Client: How does a binder grip a surface where prolines and other nonpolar side chains sit among charged ones? It has to cover the greasy parts without stranding polar groups away from water. My target is a bacterial YlxR domain-containing protein, and my binder is a nanobody.

Target: MKPNYRRCISCRKVAPKQAFWRIVRVYPSQEVQLDHGMGRSAYLCPEKSCLDNATKKNRLGRTLKASVPPTIYQSLWERLEELPP

Starting nanobody: EVQLLESGGGEVQPGGSLRLSCAASGFTFEFYNMSWYRQAPGKQREWVSTIFFVGSTKYAESVKGRFTISRDNAKNTLYLQMSSLRAEDTAVYYCAASDKYISDNRASIEELYDYWGQGTLVTVKP

Structure prediction before any mutation:
């Protein structure tokens, strides 16, 4: 796999990392947050089917080795509904 | 060198149809989210539709059900099929490319899009 490429945790598609949503368990607080921070990370296509699969299969929790707050899922669903400016 | 070149604009009667194309070169098209924007004279640029690199689509409410965005990654081409055209659809239509998630309404258009085309004029006659 090329440097700076990542794989979606749901559909396994490979693309440059900036094409995905990034969900991170930050060090040292161990909080789970979107986009920013240093720590264990999961990458997800910004796609309804991939988010639905990740939610149903707990792919974020399994990949991050952490409980993922419902607010993370709510934020990602809201992103799917947001429109470009 | 990156290029986005729109084509397919022209004059059409109300209720008519047009198909716009945007030919892309100089970047890895299949990894980019692609959008159409439009700008009527004297108005601000308005988002029309986006097709994401994974294939999902979003539409502005004003065009939903009338316009269809699509892409052909083998041809590096973005399309906009427009039907049931109205006078309010008269505008210059631009394609734009981003390798970022582009539905974040907290980011500016300049931060979201890397490349823009020159535009193609669509005129819906009264």
């Amino acid at each position: 796999m090329k440097p700076n490429y990542r794989r979606c945790i749901s559909c396994r598609k490979v693309a440059p990392k900036q094409a995905f949503w990034r969900i991170v368990r930050v060090y040292p607080s161990q909080e789970v947050q979107l986009d920013h921070g240093m720590g264990r990370s999961a990458y997800l296509c910004p796609e309804k089917s991939c988010l639905d699969n990740a939610t149903k299969k707990n792919r974020l929790g399994r990949t991050l080795k952490a409980s993922v707050p419902p607010t993370i899922y709510q934020s990602l669903w809201e992103r799917l509904e947001e429109l470009p400016p | 060198e990156v290029q986005l070149l729109e084509s397919g604009g022209g004059e059409v009667q109300p209720g008519g149809s047009l198909r716009l194309s945007c030919a892309a070169s100089g970047f890895t098209f299949e990894f980019y989210n692609m959008s159409w924007y439009r700008q009527a004279p004297g108005k601000q640029r308005e988002w029309v539709s986006t097709i994401f690199f994974v294939g999902s689509t979003k539409y502005a409410e004003s065009v939903k059900g009338r316009f269809t965005i699509s892409r052909d990654n083998a041809k590096n081409t973005l399309y906009l099929q427009m039907s049931s055209l109205r006078a309010e659809d008269t505008a210059v239509y631009y394609c734009a490319a981003s390798d970022k998630y582009i539905s974040d309404n907290r980011a500016s258009i300049e931060e979201l899009y890397d490349y823009w085309g020159q535009g193609t004029l669509v005129t819906v006659k009264p």

Consultant: The structures and binding effects here all come from computed models, not measurements. Each candidate is compared with the parent, meaning the best design so far. Replacements are always in the binder, and numbering runs sequentially along each chain rather than by an antibody scheme.

Client: Is binding preserved, improved, or reduced following Asp99→Ser and Leu112→Lys?

Consultant: Reduced, by prediction. In CDR3, the third binding loop, one replacement removes a negative charge and the other puts a positive charge in place of a hydrocarbon. Neither parent nor candidate has a reliable placement on the target, so contacts cannot explain the loss.

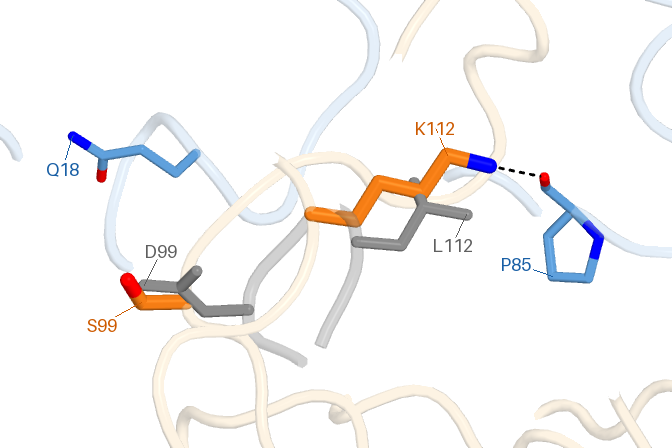
Asp99→Ser and Leu112→Lys with target Gln18 and Pro85, showing old side chains in gray, new ones in orange and target residues in blue. The close-ups each come from a single predicted structure, whose polar contacts are dashed; the description keeps to bonds found in a majority of the models.

Client: Weaker or stronger: the binder with Ser103→Ile and Tyr113→Phe?

Consultant: Weaker, the models suggest. Both CDR3 positions lose a hydroxyl and become more hydrophobic. That generally pays only against a matching nonpolar surface, and no dependable interface emerges here.

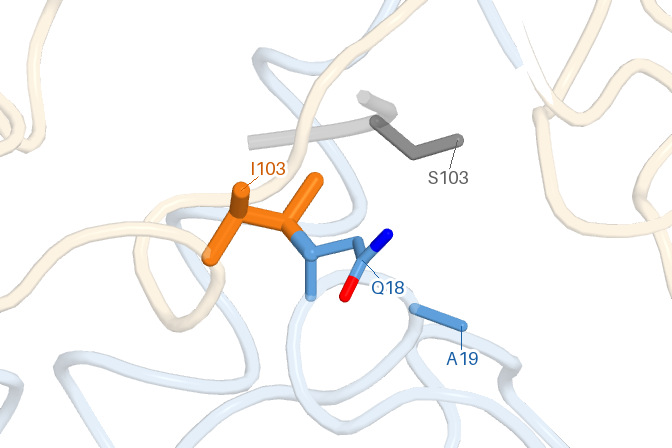
Ser103→Ile with target Gln18 and Ala19, the parent overlaid on the candidate's pose.

Client: Do Val54→Tyr and Ser103→Arg reduce affinity for the target?

Consultant: Yes, predicted affinity seems to decrease. CDR2 gains a bulky ring at position 54 and CDR3 a long cation at 103, but what either meets is uncertain.

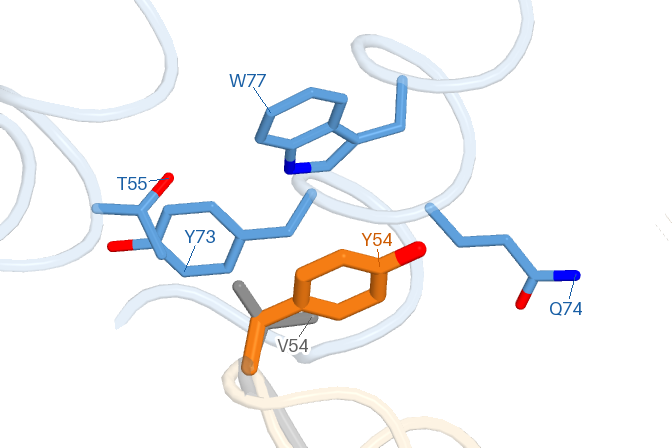
Val54→Tyr with target Thr55, Tyr73, Gln74 and Trp77, the parent overlaid on the candidate's pose.

Client: Would ordering Asn105→Ser with Ala107→Ser give me a better binder than I have now?

Consultant: No, expect a roughly equivalent binder. These modest changes leave small polar side chains in CDR3, and the binding arrangement stays unresolved. The starting design remains the parent.

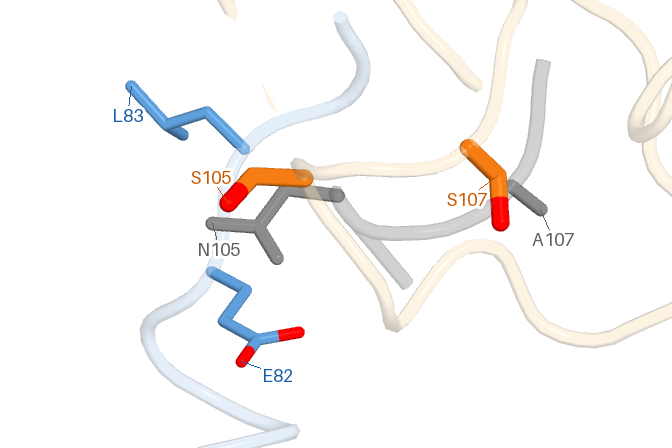
Asn105→Ser and Ala107→Ser with target Glu82 and Leu83.

Client: Is binding preserved, improved, or reduced following Lys58→Arg and Tyr101→Phe?

Consultant: Reduced, in the models. Position 58 in CDR2 keeps its charge in a broader group, while 101 in CDR3 keeps its ring but loses the hydroxyl. Both alter hydrogen-bonding options, though without trustworthy contacts I cannot blame either.

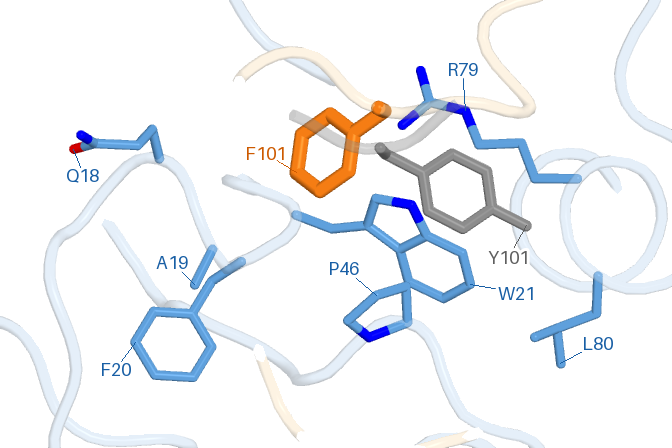
Tyr101→Phe with target residues including Trp21, Pro46, Arg79 and Leu80.

Client: Weaker or stronger with Val54→Ala and Ser103→Pro?

Consultant: Predicted to be weaker. Alanine trims nonpolar surface from CDR2, and proline restricts the CDR3 backbone and removes its amide hydrogen at that position. Either could matter, but the modelled complex is too uncertain to say.

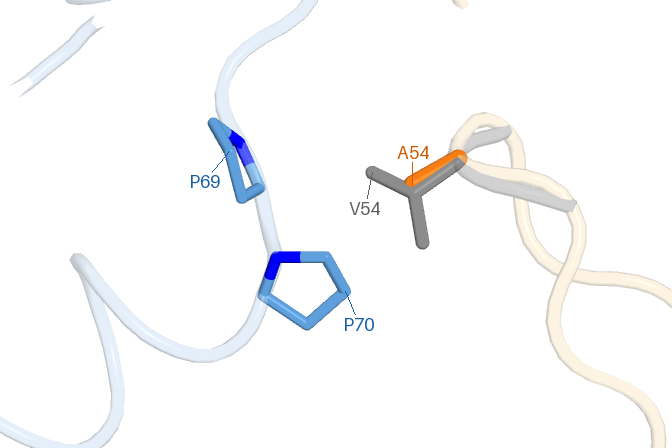
Val54→Ala with target Pro69 and Pro70, the parent superimposed on the candidate's pose.

Client: Do Phe31→Gln and Tyr101→Ile reduce affinity?

Consultant: Yes, computed affinity seems to fall. CDR1 and CDR3 each give up an aromatic ring, one for a polar amide and one for a branched hydrocarbon. There are no reliable contacts to compare.

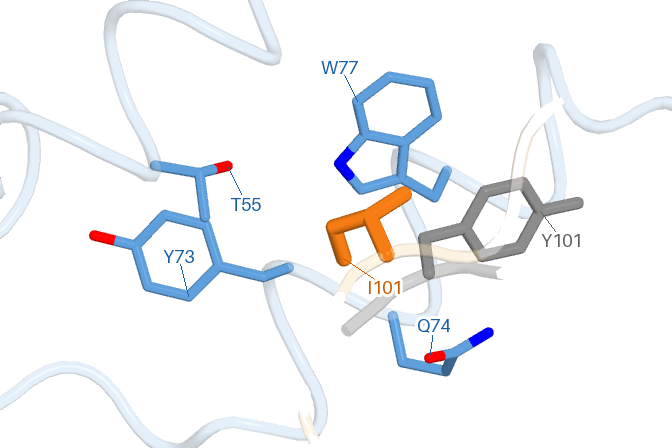
Tyr101→Ile with target Thr55, Tyr73, Gln74 and Trp77, the parent superimposed on the candidate's pose.

Client: Would ordering Tyr101→Ile alone give me a better binder?

Consultant: No, a worse one is predicted. This isolates position 101 and suggests that hydrophobicity alone is not enough there. Tyrosine's flat ring, its hydroxyl or both may count, although the binder's placement is still unsettled.

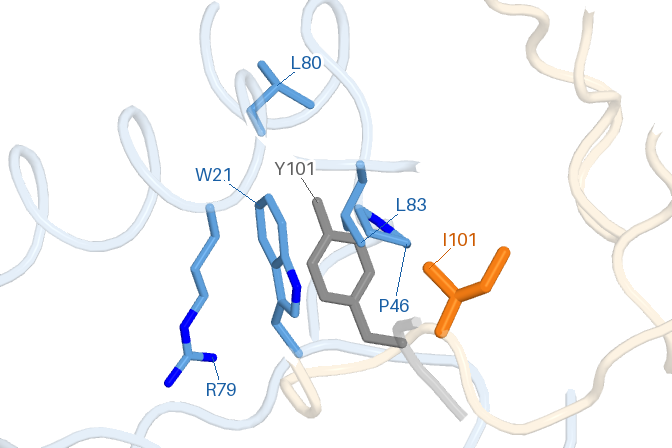
Tyr101→Ile with target Trp21, Pro46, Arg79, Leu80 and Leu83.

Client: Is binding preserved, improved, or reduced following Ala107→Asp?

Consultant: Reduced, by prediction. Serine at this CDR3 position is tolerated alongside Asn105→Ser, so aspartate's charge or greater size may be the difficulty. No dependable contact confirms that.

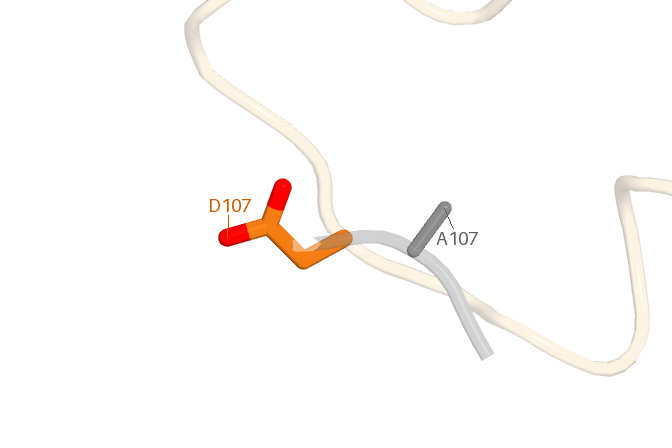
Ala107→Asp with the parent overlaid on the candidate's pose and no target residue near enough to draw.

Client: Weaker or stronger: the binder with Phe31→Val and Ser103→Arg?

Consultant: Weaker, as modelled. CDR1 loses a broad ring while CDR3 gains bulk and charge. The geometry is unresolved, and the two effects cannot be separated.

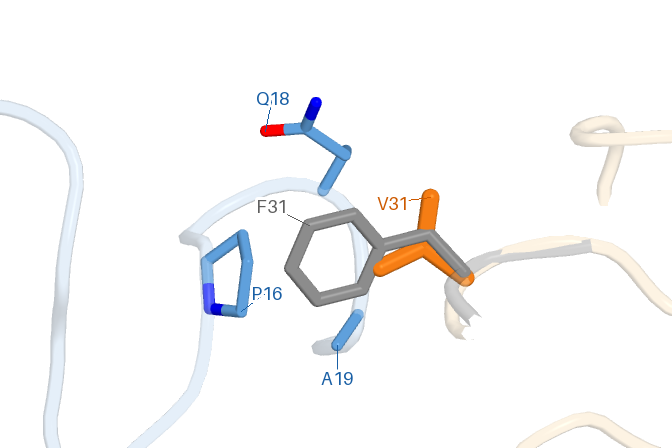
Phe31→Val with target Pro16, Gln18 and Ala19, the parent overlaid on the candidate's pose.

Client: Do Tyr101→Phe and Ser103→Tyr reduce affinity?

Consultant: Yes, predicted affinity seems to decrease. CDR3 loses the hydroxyl at 101 and gains a large ring two residues along. Crowding is conceivable, but the models offer no firm interface in which to check it.

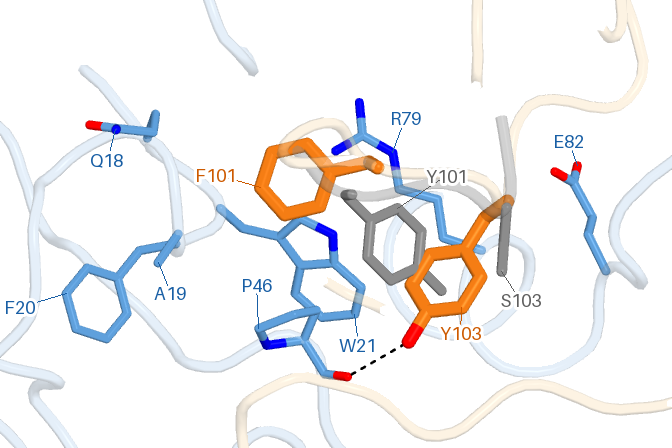
Tyr101→Phe and Ser103→Tyr with target residues including Trp21, Pro46, Arg79 and Glu82.

Client: Would Ile102→Leu with Ser103→Asp be a better binder to order?

Consultant: No, expect a worse one. The pair shifts a side-chain branch and adds a negative charge in CDR3, again without a credible placement to explain the result. The parent is still the starting design.

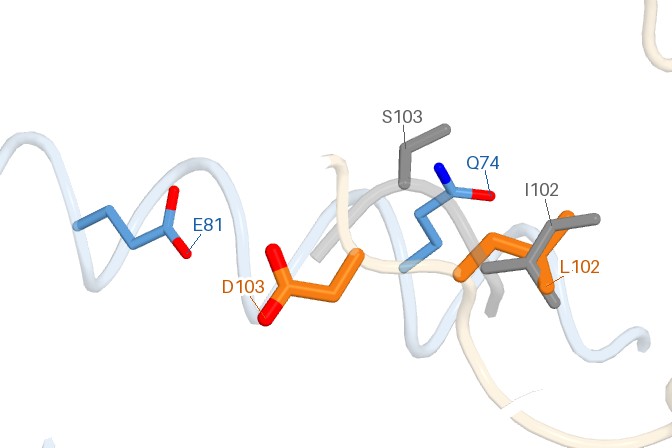
Ile102→Leu and Ser103→Asp with target Gln74 and Glu81, the parent superimposed on the candidate's pose.

Client: Is binding preserved, improved, or reduced following Thr28→Asp and Tyr101→Trp?

Consultant: Improved, by prediction, and this candidate becomes the parent. The previously uncertain complex now takes a defined arrangement, with binder Trp101 against target Phe20, Trp21 and Asp35. Asp28, in CDR1, has no consistent partner on the target. The broad indole ring plausibly helps seat CDR3 on an aromatic patch, but the replacements arrive together, so an indirect contribution from Asp28 remains possible.

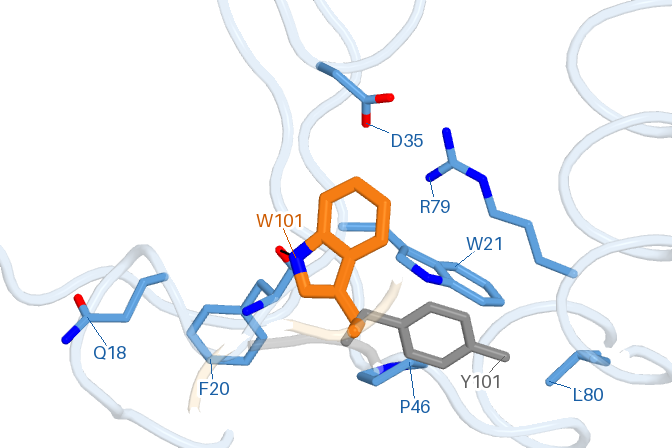
Tyr101→Trp with target residues including Phe20, Trp21 and Asp35.

Client: Weaker or stronger with Ser56→His and Leu112→Met?

Consultant: Much weaker, the models say. In the parent, Ser56 of CDR2 grazes target Glu47, and Leu112 rests on target Pro85. With a larger ring at 56 and a more flexible chain at 112, the binder no longer settles convincingly. Crowding or a looser fit on the proline could be responsible, and neither replacement is kept.

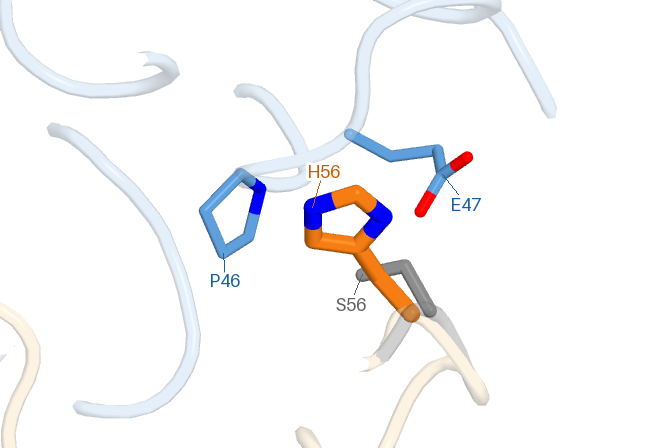
Ser56→His with target Pro46 and Glu47.

Client: Does Asp99→Leu reduce the binder's affinity?

Consultant: No, predicted affinity seems to increase greatly. Aspartate at this CDR3 position only brushes target Gln18, whereas leucine lies against both Pro16 and Gln18. Elsewhere, binder Trp101 gains contact with target Leu80, and binder Ser103 hydrogen-bonds to the backbone of target Glu82. A carboxylate is costly to pull from water without a good partner, so I infer that a hydrocarbon of similar shape suits this spot and helps the loop settle. This is the new parent.

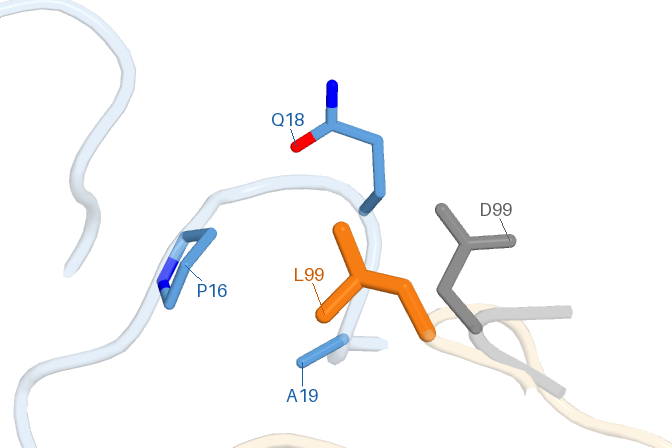
Asp99→Leu with target Pro16, Gln18 and Ala19.

Client: Would ordering Leu99→Gln give me a better binder than I have now?

Consultant: No, a far worse one is predicted. Glutamine stays against target Gln18 and even hydrogen-bonds to it, while binder Val54 picks up target Lys13. However, position 99 loses its contact with target Pro16. A new hydrogen bond largely replaces one made with water, so it may not repay the lost nonpolar contact. Leu99 stays.

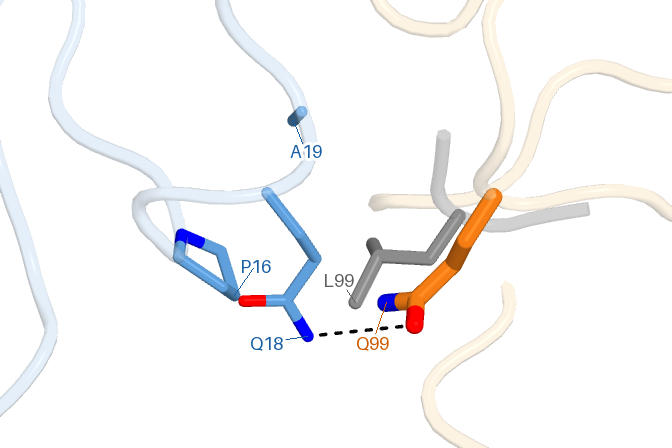
Leu99→Gln with target Pro16, Gln18 and Ala19.

Client: Is binding preserved, improved, or reduced following Leu99→Ala and Trp101→Tyr?

Consultant: Sharply reduced, in the models. Alanine loses target Pro16 and only skims Gln18 and Ala19. Tyrosine keeps target Trp21 and Pro46 but not Leu80. Binder Phe53 also leaves target Pro46, and binder Ser103 loses its bond to the Glu82 backbone, although binder Val54 gains target Lys13. Alanine may be too short to fill leucine's place, but this pair does not isolate it. The parent stands.

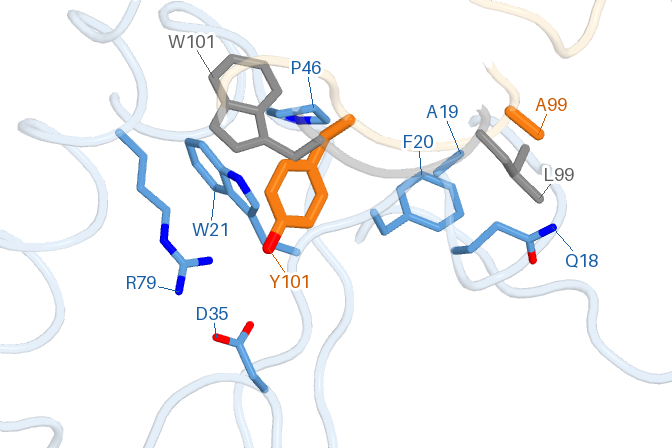
Leu99→Ala and Trp101→Tyr with target residues including Gln18, Ala19, Trp21 and Pro46.

Client: Weaker or stronger: the binder with Lys58→Tyr?

Consultant: Much weaker, by prediction. Lysine in CDR2 donates hydrogen bonds to the backbone of target Leu80 and Glu82, where a helix ends. Tyrosine loses these and makes only glancing contact with target Glu47, Lys48 and Leu83. Its neighbours shift too: binder Phe53 trades target Pro46 for Phe20, while binder Phe52 and Val54 meet target Pro46 and Lys13, respectively. Carbonyls at a helix end probably suit a flexible, positively charged amine better than a rigid phenol. Lys58 is retained.

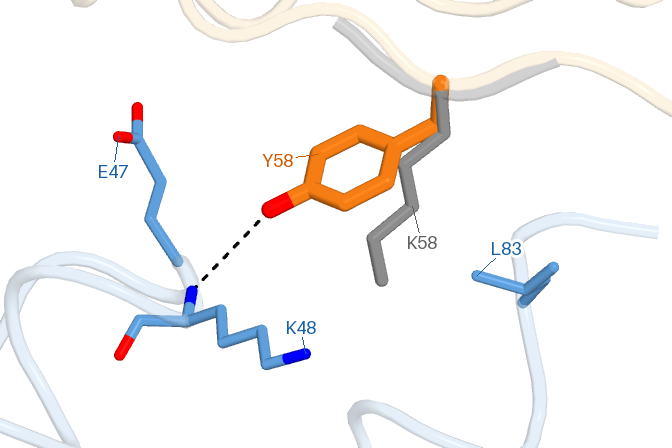
Lys58→Tyr with target Glu47, Lys48 and Leu83, the parent overlaid on the candidate's pose.

Client: Do Trp101→Tyr and Leu112→Thr reduce affinity?

Consultant: No, computed affinity seems to increase, and both are carried forward. Tyrosine keeps target Trp21 and Pro46, exchanges Leu80 for Arg79, and hydrogen-bonds to the Arg79 backbone. Binder Ser103 also comes to rest on Arg79, giving up its contact and hydrogen bond with target Glu82. The smaller, more polar Thr112 still covers target Pro85. Tyrosine may offer a useful blend of ring and polar group, but it also appears in the much poorer candidate with Ala99, so context matters and neither replacement earns sole credit.

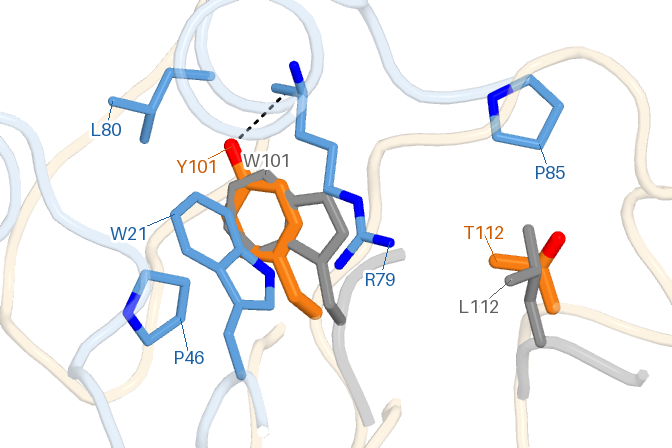
Trp101→Tyr and Leu112→Thr with target Trp21, Pro46, Arg79, Leu80 and Pro85.

Client: Which design ranks highest overall?

Consultant: That last candidate, which is predicted to bind far better than the start and has a confidently modelled interface. It carries Thr28→Asp, Asp99→Leu and Leu112→Thr, with tyrosine back at 101.

Final nanobody: EVQLLESGGGEVQPGGSLRLSCAASGFDFEFYNMSWYRQAPGKQREWVSTIFFVGSTKYAESVKGRFTISRDNAKNTLYLQMSSLRAEDTAVYYCAASLKYISDNRASIEETYDYWGQGTLVTVKP

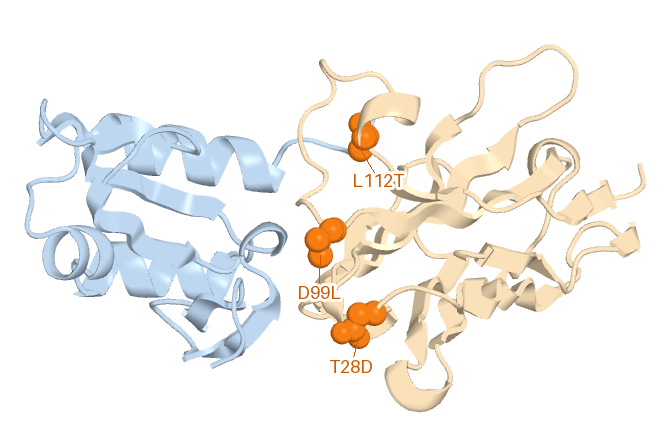
The final complex, with the target in pale blue, the binder in pale orange and side chains that differ from the start as orange spheres.

Client: So what does this target want from a binder?

Consultant: The predictions favor broad nonpolar contact, with hydrogen bonds to the target's backbone. Single replacements give the clearest evidence at three binder positions. At 99, by target Gln18, leucine is favored over aspartate or glutamine. At 58, lysine reaches the backbone of target Leu80 and Glu82, which tyrosine does not bond to. At 101, tyrosine outranks isoleucine, and the leading designs all carry tyrosine or tryptophan against target Trp21.

Around these, binder Phe31 covers target Tyr5, Ala15 and Pro16. Binder Phe53 meets target Lys13, Ala19 and Pro46, and binder Val54 meets Cys45 and Glu47. The target's tail, Leu83 to Pro85, lies against framework Trp47 and CDR3 residues Ile102, Ile109 and Thr112. These contacts suggest keeping aromatic and branched side chains there, although none is tested alone.

The predictions argue against a polar side chain at 99, tyrosine at 58 and aspartate at 107. They also favor leaving binder Ser103 in place, more tentatively, since every candidate that changes it ranks lower but carries a second replacement too.